# Substitutions in a minibinder against a phasin domain-containing protein

## The starting design

The starting design was a 77-residue minibinder modelled against a phasin domain-containing protein from Pseudomonadota.

Target sequence: MDMNQMMKMFDMKQMAEMWNVESMKAASEKNLAKCKEANEVLMEGMNKYSKRQAELTKEAVEANIASVKEVAASKTVEELVAKQHTAVEAWVERNTVAVKELSEIAKEAQDKASDLVKEMAKVN

Starting binder sequence: DDDDDDDDDDELLSELKKIAIKQIRALEKAKDDFDKPPDNNDDDDDDDDDLDFFLQFLMGFFFKNVRNVIDKVKRRR

Every structure and outcome described here came from a computed prediction of the interface, with nothing measured at the bench.

The binder laid two helices along a mostly helical stretch of the target. On its first helix, L13 and L16 met target L80, Q23 and I24 covered target V68, and K31 formed a salt bridge with target E62. On the second, Q56, M59 and F63 gathered around target W91, while V66 and I70 lay against target L80 and Q84.

Each variant was compared with the parent, meaning the best design up to that point. Substitutions always refer to the binder.

## L16→V/K31→Y/D48→V

Computed binding went up with L16→V/K31→Y/D48→V. In the first helix, V16 kept the leucine's contact with target L80. Y31 gave up the salt bridge to target E62 and lay against target K58 and V61, where an aromatic ring can cover nonpolar carbon, including the stem of a lysine. In the second helix, D48 had only grazed target S50 and Q53, whereas V48 settled against Q53.

Elsewhere, binder I24 reached target I65 and binder Q56 added a hydrogen bond to target W91, while binder F63 and V66 lost packing with target Q84 and V71, respectively. Better nonpolar coverage may explain the gain, though no single substitution could be credited. This variant became the parent.

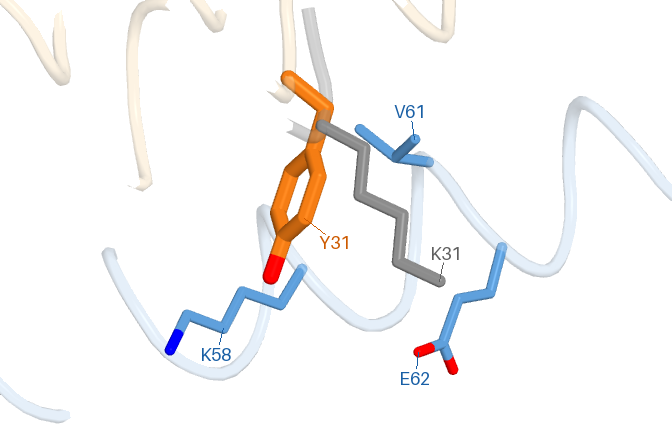
K31→Y is shown beside target K58, V61 and E62, with the old side chain gray, the new one orange and the target's residues blue. These views use one predicted model apiece and draw its polar contacts as dashes; a bond that most other predictions lack is treated as absent in the text.

## L51→Y/V66→Q

With L51→Y/V66→Q, computed binding fell sharply. In the parent's second helix, L51 had rested on target T57, and V66 on target L80 and Q84. The variant could not be placed reliably, so its new contacts were unknown. Tyrosine may have been too bulky at 51, or glutamine too polar beside the target's leucine. The parent was kept.

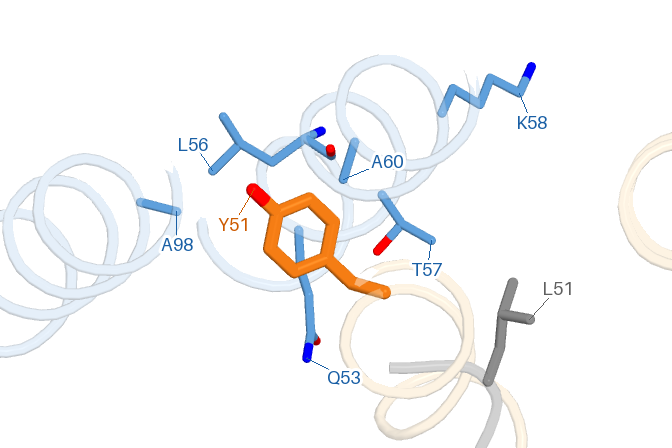
L51→Y is shown near target Q53, T57 and K58, with the variant laid onto the parent's pose.

## K17→D/Q56→I

The pair K17→D/Q56→I sent computed binding far down and was discarded. Binder K17 had touched target A72, and binder Q56 had hydrogen-bonded to target W91 and N95. No dependable binding arrangement emerged. An isoleucine side chain cannot make those bonds, while aspartate shortens position 17 and reverses its charge, so either could have contributed.

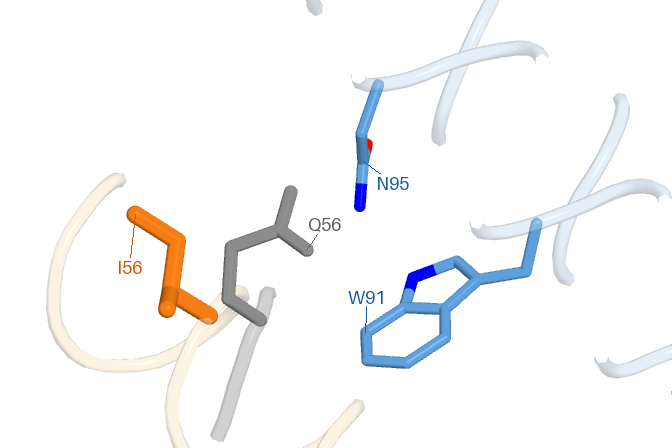
Q56→I is shown beside target W91 and N95, with the variant superimposed on the parent's pose.

## F63→T/R67→F

A steep drop in computed binding followed F63→T/R67→F. Binder F63 had spread its ring across target A87, V88 and W91, while binder R67 only brushed target Q84. The variant's position on the target was uncertain. Threonine would cover much less of that hydrophobic patch, and a new ring one helical turn away apparently did not compensate. Neither substitution was kept.

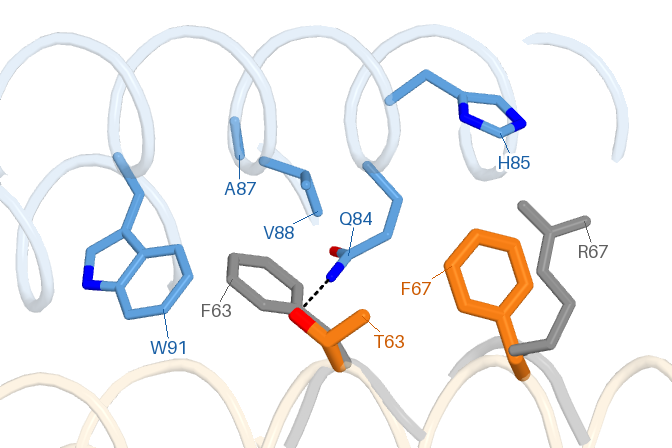
F63→T and R67→F are shown with target Q84, H85, A87, V88 and W91.

## Q23→L/V66→H

For Q23→L/V66→H, computed binding was far below the parent's, and the pair was dropped. Binder Q23 had lain against target V68, and binder V66 against target L80 and Q84. The prediction did not settle on a trustworthy complex. Histidine, like the earlier glutamine, put a larger and more polar group at 66, suggesting a preference for a compact hydrophobe there. Neither replacement was tested alone, however.

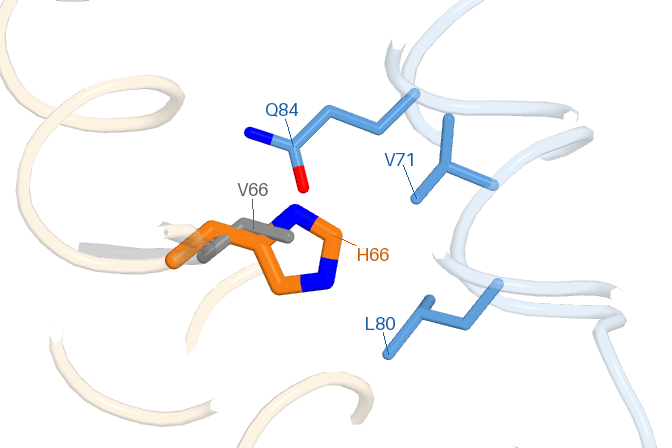
V66→H is shown among target V71, L80 and Q84.

## D9→A/Q23→N

Computed binding declined with D9→A/Q23→N. Both substitutions shortened side chains in the first helix. D9 had packed against target V77 and Q23 against target V68, but A9 and N23 only skimmed those valines. Thinner coverage probably mattered more than a new hydrogen bond between binder D45 and target S50. The parent stayed.

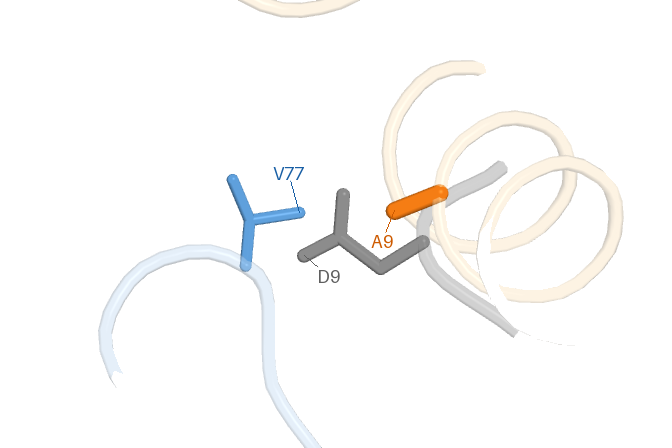
D9→A is shown next to target V77.

## D9→A/Q56→N/F63→P

The combination D9→A/Q56→N/F63→P lowered computed binding greatly and was set aside. It altered the residues facing target V77, W91 and N95, and left no reliable model of the interface. Proline was the likeliest culprit, since it removed the ring covering target A87, V88 and W91 and tends to disrupt a helix. It could also have displaced the binder backbone that hydrogen-bonded to target Q84.

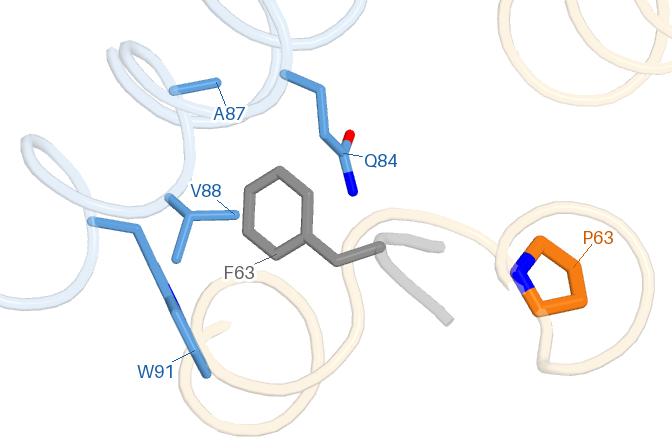
F63→P is shown near target Q84, A87, V88 and W91, with the variant overlaid on the parent's pose.

## L13→V/D35→E/R77→K

Under L13→V/D35→E/R77→K, computed binding went down. Binder L13 had reached target K75, T76 and L80, whereas the shorter V13 touched only the target's loop residues S74 and K75. Binder L12 moved in against target V77 and L80, apparently without making up the difference. Binder positions 35 and 77 had no stable contact in either model, which pointed to the lost reach at 13. The variant was not retained.

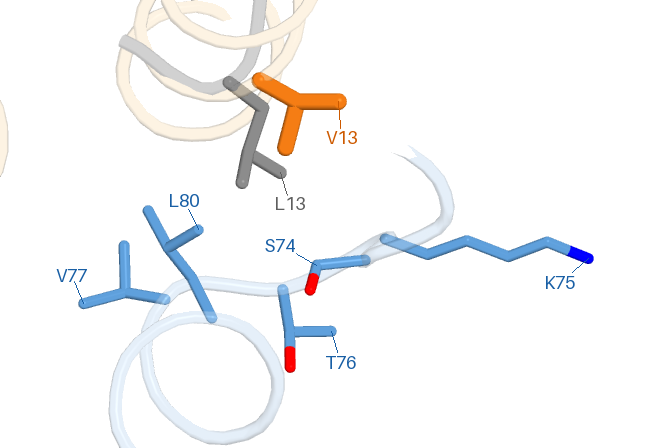
L13→V is shown with target S74, K75, T76, V77 and L80.

## D35→E/L55→N/R77→M

D35→E/L55→N/R77→M also reduced computed binding, leaving the parent in place. Binder E35 gained a salt bridge to target K58. Binder N55 kept the leucine's contact with target V61 and added a hydrogen bond to target N64, while binder L51 also reached V61. Binder M77 made no lasting contact.

These added contacts did not explain the decline. One possibility is that an amide, which must shed water on burial, suited the target's valine less well than leucine did.

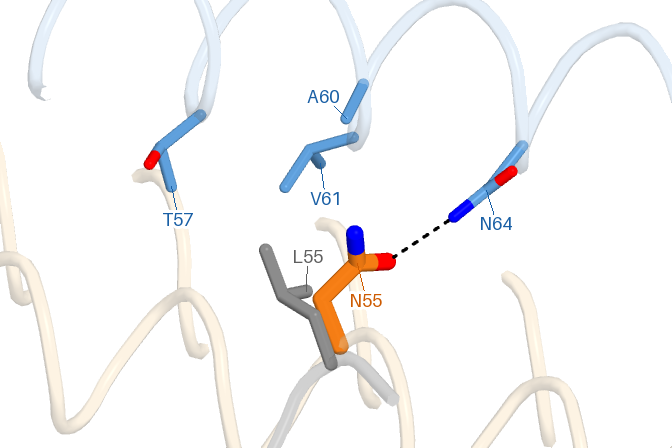
L55→N is shown beside target T57, A60, V61 and N64.

## D9→R/A20→R/L27→K

Computed binding plunged with D9→R/A20→R/L27→K. In the parent's first helix, D9 had met target V77, A20 had sat just within reach of target V68 and A72, and L27 had covered target N64 and I65. The variant could not be docked with confidence. Long, positively charged side chains along this largely nonpolar surface probably brought crowding and a cost for burying charge. None was carried forward.

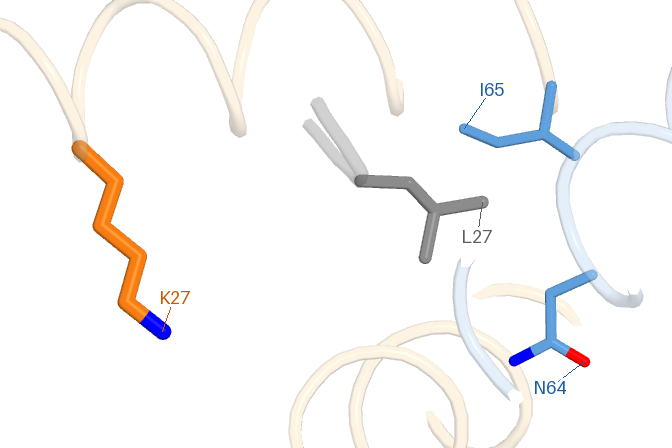
L27→K is shown near target N64 and I65, with the variant placed on the parent's pose.

## E28→D/G60→D

The variant E28→D/G60→D took computed binding down and was not kept. Before and after, binder position 28 made only glancing contact with target I65, as did position 60 with target W91. The clearer difference was at binder Q56, which lost its hydrogen bonds to target W91 and N95. A carboxylate one turn away, where glycine had left room, may have disturbed that arrangement.

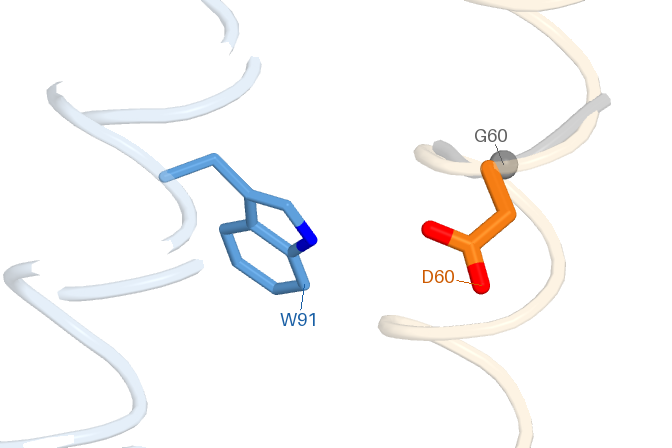
G60→D is shown next to target W91.

## Q23→T/Q56→N

With Q23→T/Q56→N, computed binding rose. Binder T23 stayed against target V68, offering it a methyl group. Binder N56 preserved the hydrogen bonds to target W91 and N95, along with the packing on W91. Nearby, binder D52 gained hydrogen bonds to target Q53 and T57 and packed against T57.

The shorter side chains may have let the helices seat more snugly, though their effects were not separated. Q56→N had also appeared in the poor variant containing F63→P, so that loss was unlikely to reflect the asparagine alone. This variant became the parent.

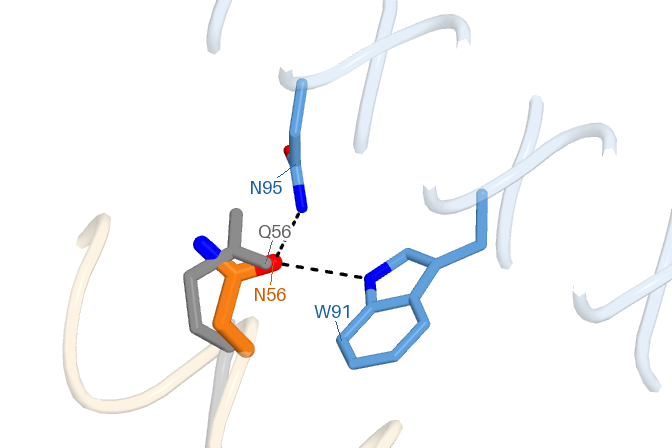
Q56→N is shown with target W91 and N95.

## N40→S/D43→F/F63→A

Against the new parent, N40→S/D43→F/F63→A lowered computed binding. Positions 40 and 43, in the binder's loop, had no consistent target contact before or after. Binder A63 retained the backbone hydrogen bond to target Q84 but lost the packing on target A87, V88 and W91. Binder D52 also lost its contacts, while binder D45 gained a hydrogen bond to target S50. The missing ring was the most plausible cause, and the variant was dropped.

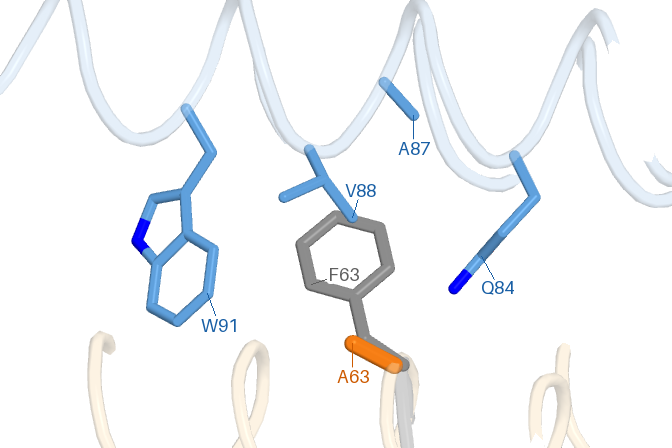
F63→A is shown beside target Q84, A87, V88 and W91.

## N41→G/D43→F/D52→S

Computed binding held about level with N41→G/D43→F/D52→S. Neither loop position engaged the target. Binder S52 gave up the aspartate's contacts with target Q53 and T57, and binder D45 again bonded to target S50. The D52 contacts therefore looked dispensable or replaceable, and D43→F seemed an unlikely cause of the previous decline. The parent remained.

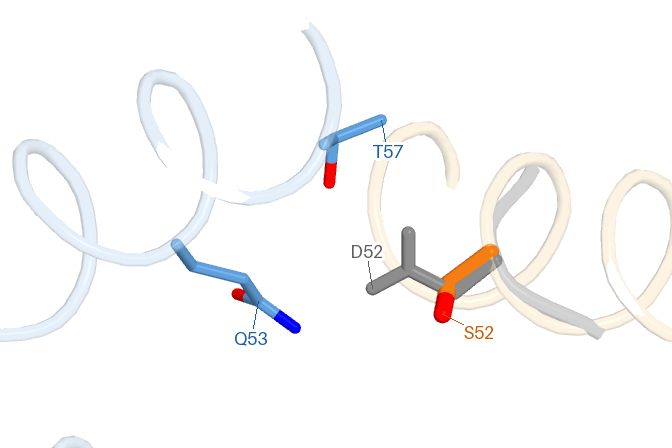
D52→S is shown near target Q53 and T57.

## F34→V/D43→F/N68→D

Little changed in computed binding after F34→V/D43→F/N68→D. Binder F34 had touched the target in the starting design, but in this parent none of these positions held a persistent contact, and the replacements made none. Their distance from the interface probably explained the tolerance. They were not adopted.

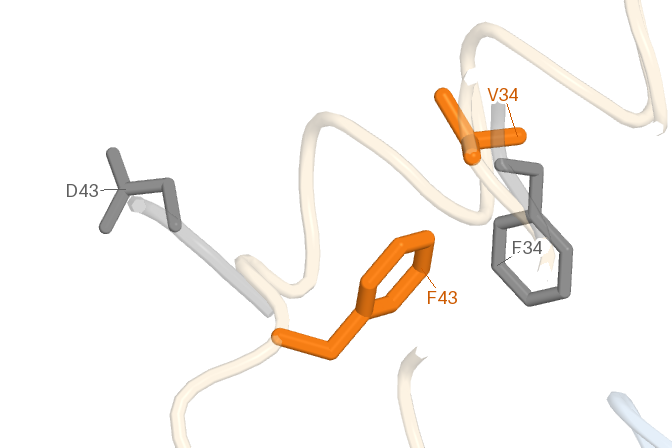
F34→V and D43→F are shown, with no target residue close enough to be drawn.

## L27→V/F63→W

L27→V/F63→W left computed binding essentially unchanged. Binder W63 kept the packing on target A87, V88 and W91 and extended it to target S67, V71 and Q84, although the backbone hydrogen bond to Q84 disappeared. Binder V27 held target I65 and exchanged target N64 for V61. Binder E28 closed on I65, while binder T23 lost target V68. Gains and losses may have cancelled, and the parent was kept.

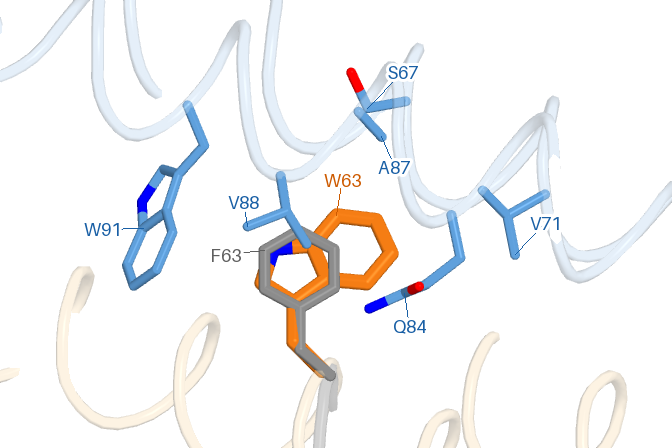
F63→W is shown among target S67, V71, Q84, A87, V88 and W91.

## The final design

The best design carried L16→V/Q23→T/K31→Y/D48→V/Q56→N. Its computed binding was above that of the starting design, and its interface was predicted with confidence.

Final binder sequence: DDDDDDDDDDELLSEVKKIAIKTIRALEKAYDDFDKPPDNNDDDDDDVDDLDFFLNFLMGFFFKNVRNVIDKVKRRR

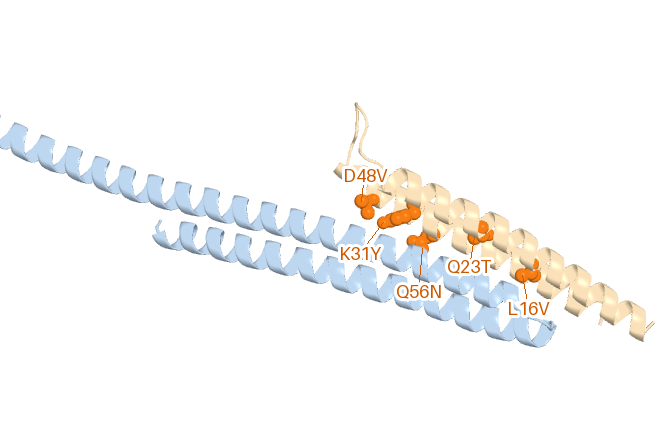
The whole final complex is shown with the target pale blue, the binder pale orange and the side chains that differ from the start as orange spheres.

## What this target wants from a binder

The predictions favored continuous nonpolar coverage of target V61, I65, V68 and L80, and of the patch formed by target A87, V88 and W91. That patch was best served by a large aromatic at binder position 63, either phenylalanine or tryptophan. Leucine at binder 13, 27, 51 and 55 and a compact valine at 66 were worth preserving, though valine was tolerated at 27 alongside W63. Binder I24, M59, F62 and I70 completed the modelled hydrophobic face but were never varied.

At binder 56, the predictions favored an amide able to hydrogen-bond to target W91 and N95. Binder N56 and T23 were favored as a pair, and V16, Y31 and V48 as a group.

Variants fared worse when they carried a small residue or proline at binder 63, a larger polar group at 66, an acid at 60, or long charged side chains along the first helix's binding face. Because substitutions always came in combination, each of these cautions remains an inference. Extra salt bridges and hydrogen bonds did not reliably raise computed binding, and changes away from the interface showed no benefit.